# An antibody Fv against Ala-tRNA(Pro) deacylase

The target was an Ala-tRNA(Pro) deacylase from Burkholderiaceae, a type of editing enzyme that removes alanine from mischarged proline tRNA.

Target sequence, possibly one domain of the protein: MLNTADLLDLLNTCGDPIELRTHRAVLSVDEFHALESGLVGAICKNLLIRDRNGLYLLVVPASKSVDLKALARHLESSRLSFADAVQLEAKLGTWSGALSPLALANDTEEEIALVIDTALQAEERVLFHPLDNAVTVSLTRRTLEAFCQRVGHAIRWVDVPAREP

Starting antibody Fv: VH: QITLKESGPTLVKPTQTLTLTCTVSGFSVSDTYVHWIRQPPGKALEWLGVIMVAGKELYNAAFMSRLTITKDNSKNQVVLTMNNMDPVDTATYYCARNGDGPNSLLYWGQGTLVTVSS VL: DIQMTQSPSSLSASVGDRVTITCKASQDIENLLAWYQQKPGKAPKLLIYDADILETGVPDRFSGSGYGTDFTFTISSLQPEDIATYFCQQNLGEPATFGQGTKLEIK

Modelled complex:
């Protein structure tokens, strides 16, 4: 399994320069804002979900309330549910609080499908934790795409449906 | 049969360190997560932390400066250490394990009441 | 931290009544909500996970529903053995957090 330092080394070979901050561990959007880190980029929600056939890593804007039933129709999947914590650790070497597309470097068998919300295509930079919620990186979209290609995970861009209030 | 059992002192003086041991049977601590949760008398449950399969610990930020969770795979035990105990830390302490699929706590120990007083 | 607020804090009902308890999360937790029963001096017992899935061996008079922030727990026909305190728990975020509990009594 790659660690945080290994991921940062890999990212530094993937196109545009990254920006990085080390800070106290954060578990929420509000905690991250309280850091006043100075990083620029969209804050994302990263969910490991599954259907009867396999696993998906879903990446959406942090503010989005995902409609999993509607998403299953968009993906033409069976019922979607969250992967359990032990499965997440076994596949990716991390937990939900530090999950991001960067963890896909640890899915060496390429078993997890990567689904990214088209809402993030308008963002020039995105924020992710590299396996450690005390570290945040800001990536350009180009760097994210290059990284995902390098680790063998094609991005499936989906207009991820939101739950209606 | 899956079981967890908490053991350790039931009375601790303020400023002392609490050490509780969770002994498990019917599974290996090397194969799953073990959580620590406490319940002050008459109050809500409070999640303290978890030790993961590979040994990484996650702690509730409110307690993390005083809290250590370790495990011994050969003894099938998980140990909670909590420094600088205060009377507000009086609670029933539980260890618990996730079920096989969901992110919920299926298997609980019976709990041990720890009283912190002079 | 994600705050979990239960209503009511206590409830008195007759055998055979339909009982409803609600739980509200301070932010969207999808369906990652569990319901527990706790009898005096005992550890919590898991009844429902993923908001609406009944744990194996739990009687089907217990049910749950909800998604996002608003969740409901129902006992369709109250039995004497259902006297307990009931808690919700979210497990989307760390720390996992619990509702303050609803104490259920028989009239």
């Amino acid at each position: 399994m790659l660690n945080t330092a290994d991921l940062l080394d890999l990212l530094n070979t993937c196109g545009d320069p990254i920006e990085l901050r080390t800070h106290r561990a954060v578990l929420s959007v509000d905690e991250f804002h309280a850091l006043e880190s100075g990083l620029v980029g969209a804050i994302c929600k990263n969910l490991l979900i599954r259907d009867r056939n396999g696993l998906y890593l879903l990446v959406v804007p942090a503010s989005k309330s995902v409609d999993l039933k509607a998403l299953a129709r968009h993906l033409e999947s069976s019922r979607l549910s969250f992967a359990d914590a032990v499965q997440l650790e076994a596949k990716l070497g991390t937990w939900s609080g530090a999950l991001s597309p960067l963890a896909l470097a640890n899915d060496t068998e390429e078993e997890i499908a990567l689904v990214i919300d088209t809402a993030l295509q308008a963002e020039e930079r995105v924020l992710f934790h590299p396996l450690d919620n005390a570290v945040t990186v800001s990536l350009t979209r180009r760097t994210l795409e290059a990284f995902c290609q390098r680790v063998g995970h094609a991005i499936r861009w989906v207009d991820v449906p939101a739950r209606e209030p | 049969q899956i079981t967890l059992k908490e053991s350790g002192p039931t009375l601790v003086k303020p400023t002392q360190t609490l050490t509780l041991t969770c002994t498990v049977s019917g599974f290996s601590v090397s194969d799953t997560y073990v959580h620590w949760i406490r319940q002050p008398p008459g109050k809500a449950l409070e999640w303290l932390g978890v030790i993961m399969v590979a040994g990484k610990e996650l702690y509730n930020a409110a307690f993390m400066s005083r809290l250590t969770i370790t495990k011994d795979n050969s003894k099938n035990q998980v140990v909670l250490t909590m420094n600088n105990m205060d009377p507000v830390d009086t609670a029933t302490y539980y260890c618990a394990r996730n079920g096989d699929g969901p992110n919920s706590l299926l298997y609980w120990g019976q709990g041990t009441l720890v009283t912190v007083s002079s | 931290d994600i705050q979990m607020t239960q209503s009511p804090s206590s409830l008195s009902a007759s055998v055979g009544d339909r009982v409803t308890i609600t739980c509200k999360a301070s932010q969207d937790i999808e369906n990652l909500l569990a319901w527990y029963q706790q009898k005096p001096g005992k550890a919590p017992k898991l009844l429902i996970y993923d908001a609406d899935i009944l744990e194996t061996g739990v009687p089907d008079r217990f049910s749950g529903s909800g998604y996002g922030t608003d969740f409901t727990f129902t006992i369709s026909s109250l039995q004497p053995e259902d006297i307990a305190t009931y808690f919700c728990q979210q497990n989307l975020g760390e720390p996992a957090t619990f509702g303050q509990g609803t104490k259920l009594e028989i009239k």

The site spanned strand, loop and helix, and included the stretch from Arg79 to Glu89, along with Trp95, Lys45, Arg50, the region around Ser65, and Arg163. Target residues carry no prefix here, while binder residues are marked H: for the heavy chain or L: for the light, numbered sequentially along each chain. All structures were computer models, and the effects on binding were predicted from them, not measured.

In the starting design, the heavy chain covered Ala85, Val86, Glu89 and Trp95, and the light chain reached Lys45, Ser65, Phe82 and Arg163. Each candidate was made from the incumbent, the best design up to that point, and compared with it.

## The CDR-H3 loop and the CDR-L1 edge

The first candidate carried H:G101T, replacing a CDR-H3 glycine that lay just within reach of Arg50 and Asp84. Predicted binding was greatly reduced, and the starting design stayed. The candidate could not be placed reliably on the target, so the threonine's contacts were unknown. The loop may have needed the small size or backbone freedom of glycine.

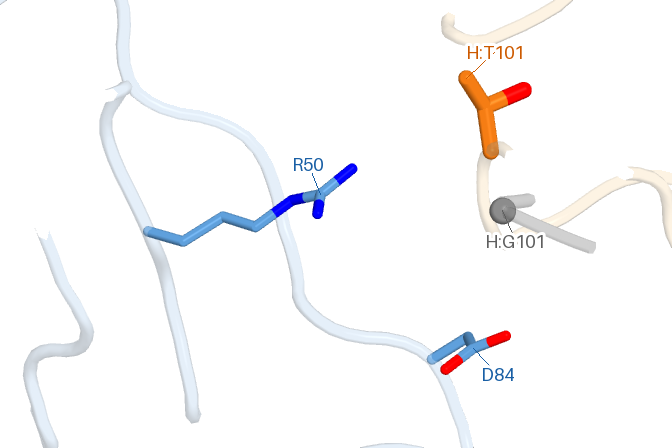
H:G101T beside Arg50 and Asp84, with the old residue in gray, the new in orange and target residues in blue. Dashes in these pictures mark polar contacts in a single prediction; the text counts only contacts that most of the models share.

In CDR-L1, L:D28Q replaced an aspartate that rested against Ser65 and hydrogen-bonded to it. The substitution was predicted to weaken binding and was dropped. No dependable model of the complex emerged, leaving it unclear whether the added length or the lost charge mattered in this setting.

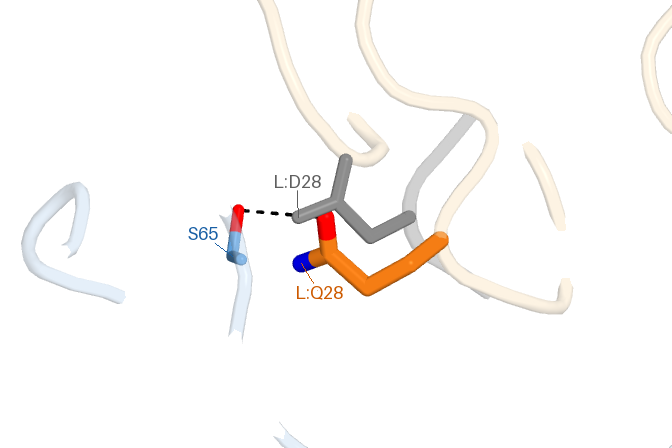
L:D28Q shown with Ser65.

H:P102E changed a CDR-H3 proline that had no consistent contact with the target. Predicted affinity increased greatly, and this candidate became the incumbent. H:Glu102 only grazed Asp84, but its neighbor H:Gly101 gained a backbone hydrogen bond to Arg50. Since one carboxylate offers little to another, the benefit plausibly came from removing proline's constraint and letting the loop backbone settle against the target.

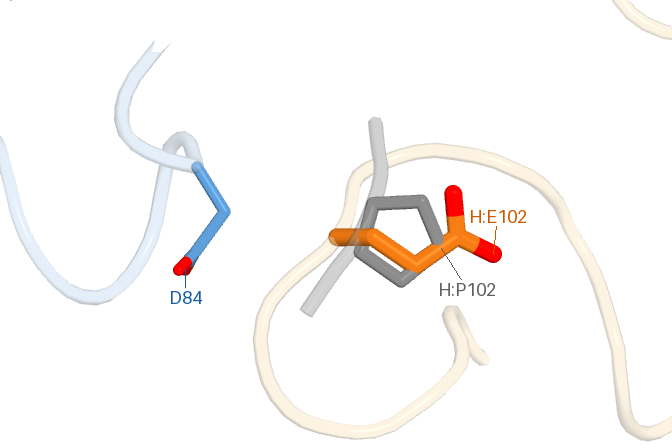
H:P102E shown with Asp84.

## The Glu89 helix and the light-chain flank

The next candidate combined H:Y33H with L:D28T. In CDR-H1, H:Tyr33 had lain across Ala85, Val86 and Glu89, hydrogen-bonding to Glu89 and the Ala85 backbone, while L:Asp28 had bonded to Ser65. The pair came out far behind in the prediction and was discarded.

The binder shifted, leaving H:His33 against Val86 alone and L:Thr28 without a lasting partner. H:Val50 and H:Met52 picked up packing around Val86, but H:Met52 left Trp95, and the backbones of H:Val53 and H:Ala54 lost their hydrogen bonds to Glu89. Histidine was probably too short to span the helix as tyrosine had, though the two substitutions were not tested separately.

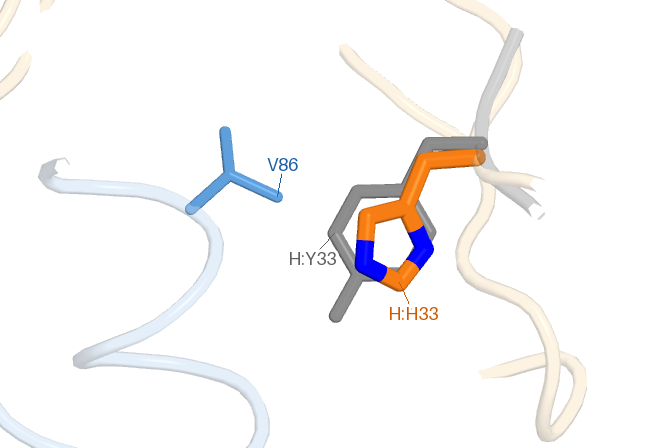
H:Y33H near Val86, with the old binder laid onto the new pose.

H:M52K put a lysine in CDR-H2, where methionine had nestled against Glu89 and Trp95. It was predicted to destabilize the complex severely and was not kept. Despite its opposite charge, the lysine hardly engaged Glu89. The backbone bonds from H:Val53 and H:Ala54 to Glu89 disappeared, as did the contact of H:Lys56 with Trp95, although L:Ile53 gained one with Arg79. A charged tip probably fitted poorly in a place suited to nonpolar packing, unsettling the loop around it.

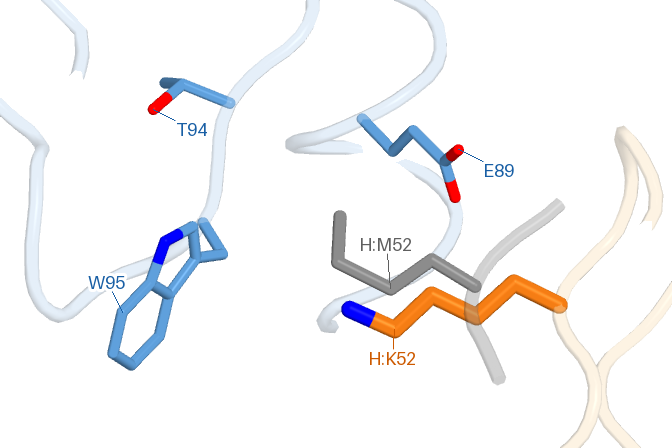
H:M52K among Glu89, Thr94 and Trp95.

## Around Phe82 and Asp84

L:D28K and L:E30A together removed two acids from CDR-L1. L:Asp28 had hydrogen-bonded to Ser65, and L:Glu30 had formed a salt bridge with Lys45 while leaning on Phe82. Predicted affinity decreased sharply, so the incumbent held. The binder's placement was too uncertain to assign new contacts. Alanine may have left Phe82 poorly covered, and lysine may have been unwelcome near Arg163, but neither could be singled out.

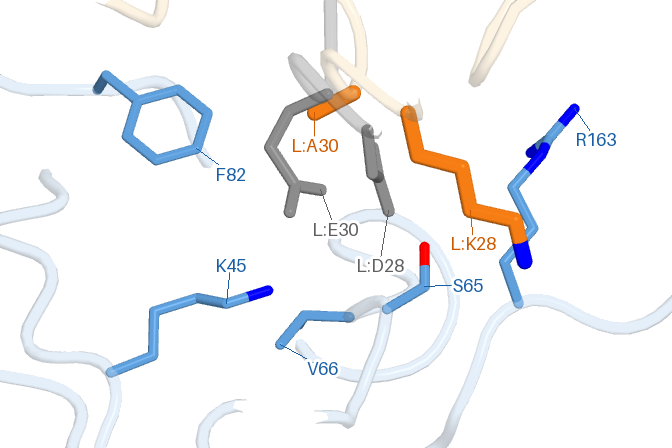
L:D28K and L:E30A with Lys45, Ser65, Val66, Phe82 and Arg163.

H:G101L replaced the glycine whose backbone now bonded to Arg50. This was predicted to weaken binding greatly, and glycine was retained. Leucine preserved the hydrogen bond, so the contacts did not explain the loss. Taken with the threonine result, it suggested that a bulkier residue here strained or crowded the loop.

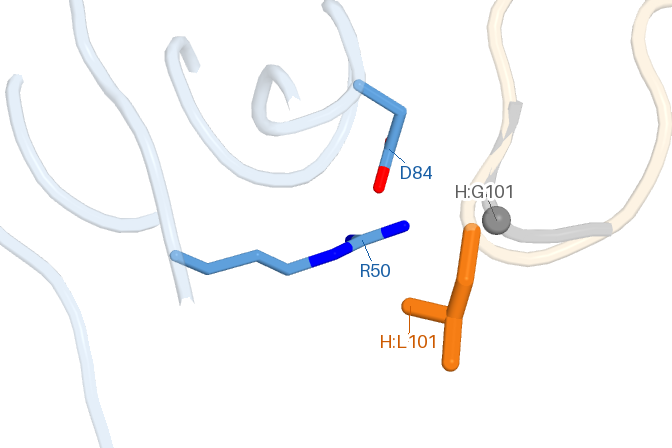
H:G101L beside Arg50 and Asp84.

Another candidate paired H:N98Q with L:E30Y. H:Asn98 in CDR-H3 had only brushed Val86, and L:Glu30 still held Lys45 and touched Phe82. Predicted binding was improved, and both substitutions entered the incumbent.

H:Gln98 hydrogen-bonded to Asp84 and pressed against Val86. L:Tyr30 gave up the salt bridge and covered Val66, Leu68 and Phe82. Elsewhere, L:Asp52 gained a salt bridge with Arg79, the framework residue L:Tyr67 bonded to the Leu68 backbone, H:Asn103 moved its hydrogen bond from the backbone of Ala85 to that of Phe82, and H:Met52 drew away from Glu89. Glutamine's extra reach and the aromatic ring's fit to a hydrophobic patch were both plausible contributors, in unknown proportions.

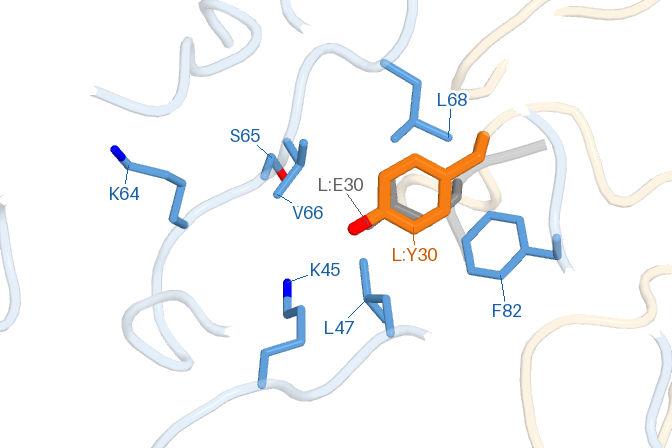
L:E30Y with surrounding target residues, including Lys45, Val66, Leu68 and Phe82.

In this incumbent L:Asp28 formed a salt bridge with Arg163, and L:D28F exchanged it for an aromatic residue. Predicted binding was essentially unchanged, so aspartate stayed. The phenylalanine lay against Ser65 and Arg163, and that packing may have roughly repaid the lost charge pair.

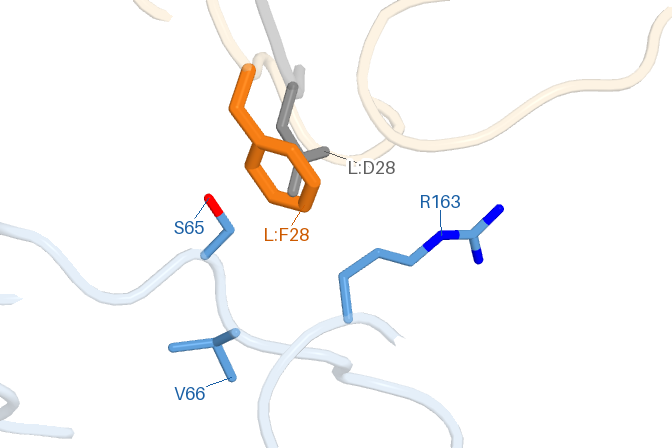
L:D28F with Ser65, Val66 and Arg163.

H:N103G was then tried with L:D50S. H:Asn103 in CDR-H3 had bonded to the Phe82 backbone and rested on Asp84, whereas L:Asp50 in CDR-L2 had only skimmed Arg79 and Ser81. The candidate fell far behind in the prediction and was set aside. Neither new residue kept a regular contact, and H:Gln98 lost its packing against Val86. Losing the asparagine's interactions seemed the likelier cause, but the light-chain substitution could also have contributed.

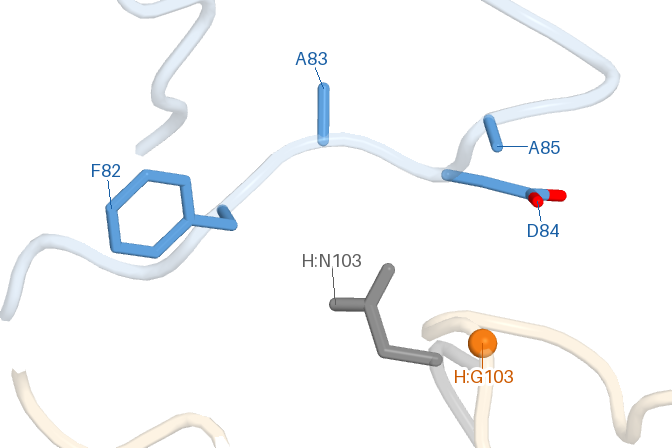
H:N103G alongside Phe82, Ala83, Asp84 and Ala85.

H:N103E changed that same asparagine, the partner of Phe82 and Asp84, on its own. A large decrease in predicted affinity followed, and the incumbent stood. The glutamate made a hydrogen bond to the Ala85 backbone in place of the earlier contacts. Asparagine had made such a bond in the starting design too, so the trouble more probably lay in bringing a longer, negatively charged side chain close to Asp84.

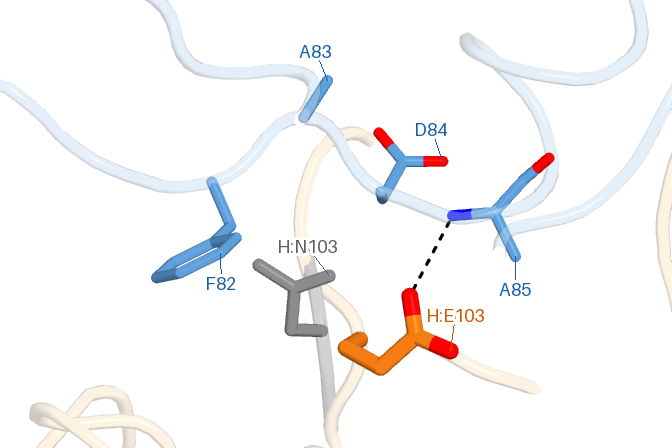
H:N103E with the target segment from Phe82 to Ala85.

## CDR-H2 and Trp95

H:K56E and H:L58V altered two CDR-H2 residues that both lay against Trp95. Together they were predicted to destabilize the complex greatly, and neither was adopted. Both new side chains lost touch with the target, and the binder moved. L:Leu92 reached Phe82, but H:Tyr33 no longer packed against Glu89, and H:Gln98 lost both Asp84 and Val86. The hydrocarbon portions of lysine and leucine had probably braced the heavy chain against the indole ring, although their separate roles were unresolved.

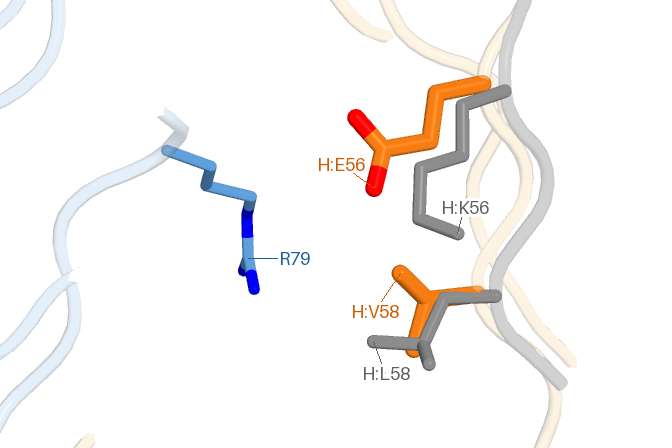
H:K56E and H:L58V, with Arg79 drawn and the old binder laid onto the new pose.

H:M52I put a branched hydrophobic residue in place of the methionine touching Trp95. The candidate came out about level in the prediction, and methionine remained. Isoleucine packed against Glu89 instead. Set beside the lysine result, this suggested that nonpolar character mattered more here than exact shape.

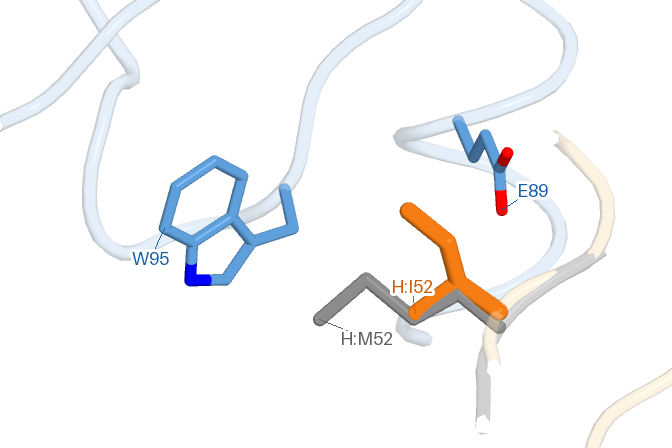
H:M52I with Glu89 and Trp95.

## Polar contacts across the site

L:D28Q was tried again, now replacing an aspartate paired with Arg163. Predicted affinity hardly moved, and the incumbent was kept. The glutamine hydrogen-bonded to Ser65 and the Val66 backbone and lay along Arg163, while L:Tyr67 gained contact with Lys69. These interactions may have offset the salt bridge. The same substitution had reduced predicted binding in the starting design, so its effect apparently depended on the surrounding interface.

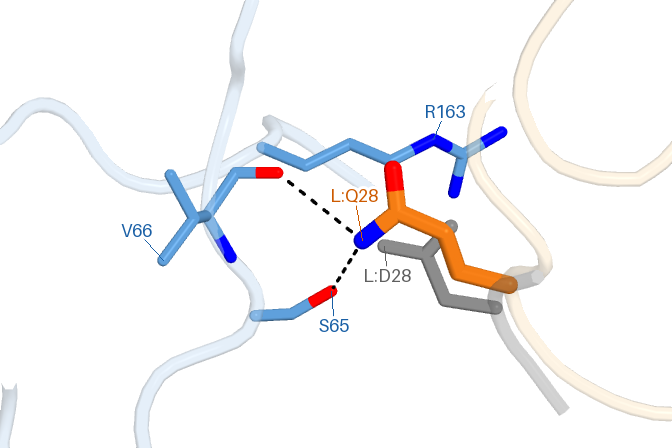
L:D28Q with Ser65, Val66 and Arg163.

H:V53Q replaced a CDR-H2 valine that held Glu89 through its backbone. Predicted binding was about the same, and the substitution was not carried forward. Glutamine kept that bond and added packing against Val86 and Glu89, but H:Tyr33 lost its Val86 contact and its bond to the Ala85 backbone. The gain at one position seemed to be paid for at the other.

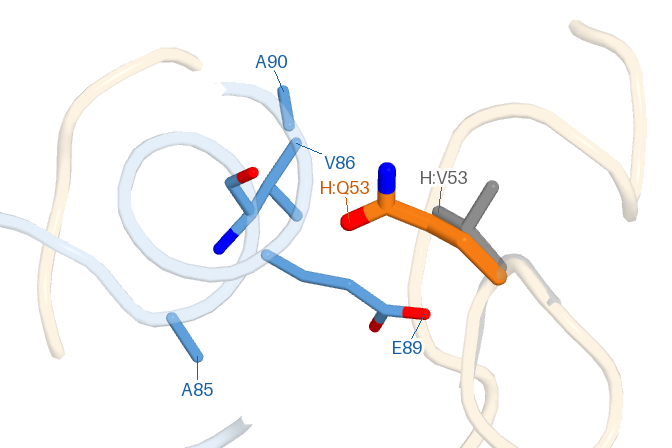
H:V53Q beside Ala85, Val86, Glu89 and Ala90.

H:Q98E with H:E102A moved a negative charge within CDR-H3. H:Gln98 had bonded to Asp84 and touched Val86, while H:Glu102 had made only glancing contact with Asp84. The combination was predicted to weaken binding and was dropped. H:Glu98 had no stable partner, H:Ala102 stayed at the fringe of Asp84, and H:Asn103 traded the backbone of Phe82 for those of Ala83 and Ala85. Repulsion between H:Glu98 and Asp84 was a reasonable explanation, though a cost from the alanine could not be excluded.

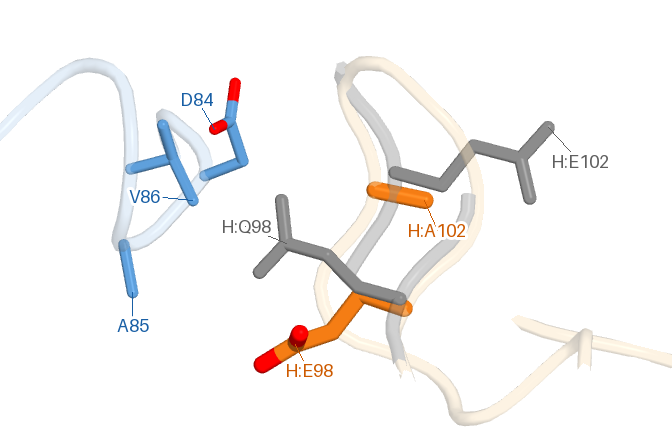
H:Q98E and H:E102A with Asp84, Ala85 and Val86.

In CDR-L2, L:D52I removed the aspartate that formed a salt bridge with Arg79. The prediction showed no clear change in binding, and aspartate stayed. Isoleucine made no persistent contact. H:Met52 regained Glu89, H:Asn103 switched from the Phe82 backbone to that of Ala85, and L:Tyr67 lost its bond to Leu68. The salt bridge probably contributed little, as is common for charge pairs open to water.

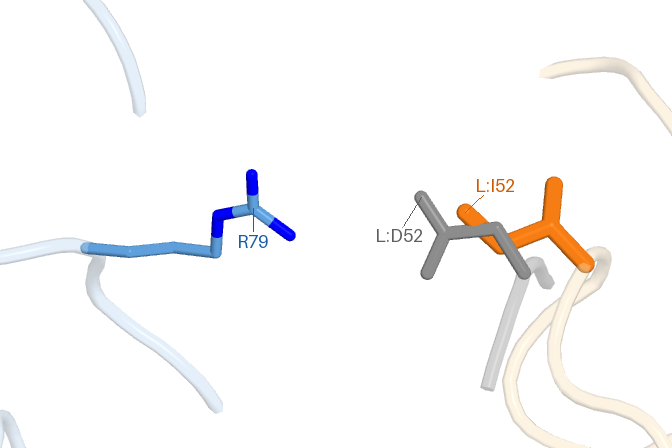
L:D52I shown with Arg79.

## The whole interface

The best design carried H:P102E, H:N98Q and L:E30Y. It came out far ahead of the starting design in the prediction, and its interface was modelled with confidence.

Final sequence: VH: QITLKESGPTLVKPTQTLTLTCTVSGFSVSDTYVHWIRQPPGKALEWLGVIMVAGKELYNAAFMSRLTITKDNSKNQVVLTMNNMDPVDTATYYCARQGDGENSLLYWGQGTLVTVSS VL: DIQMTQSPSSLSASVGDRVTITCKASQDIYNLLAWYQQKPGKAPKLLIYDADILETGVPDRFSGSGYGTDFTFTISSLQPEDIATYFCQQNLGEPATFGQGTKLEIK

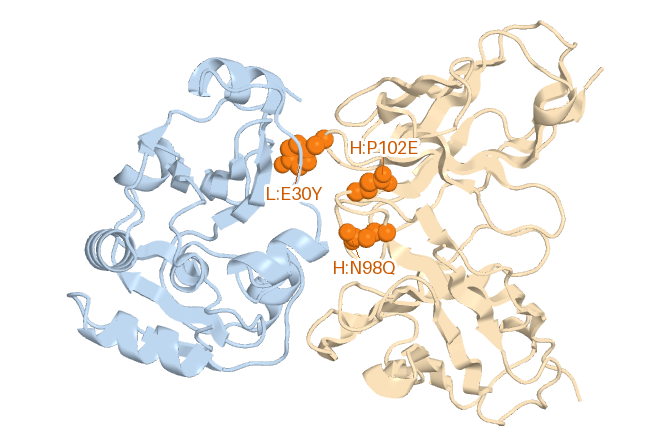
The whole final complex, with the target in pale blue, the binder in pale orange and side chains that differ from the start as orange spheres.

The predictions favored a heavy chain that gripped the Glu89 helix with H:Tyr33 and the backbones of H:Val53 and H:Ala54. Beside Trp95, they favored a nonpolar residue at H:52, either methionine or isoleucine, with H:Lys56 and H:Leu58 left in place. In CDR-H3 they preferred glycine at H:101, glutamate over proline at H:102, and the neutral amides H:Gln98 and H:Asn103 around Asp84. On the light chain they favored L:Tyr30 over the patch of Val66, Leu68 and Phe82, though its benefit was seen only together with H:Gln98.

In the final background, L:28 and L:52 could each give up a salt bridge with little predicted effect. The predictions argued against bulk at H:101, lysine at H:52 and an acid at H:103. On the less direct evidence of paired substitutions, they also discouraged an acid at H:98, replacing the CDR-L1 acids with lysine and alanine, and shortening the side chains that met the helix, Asp84 or Trp95.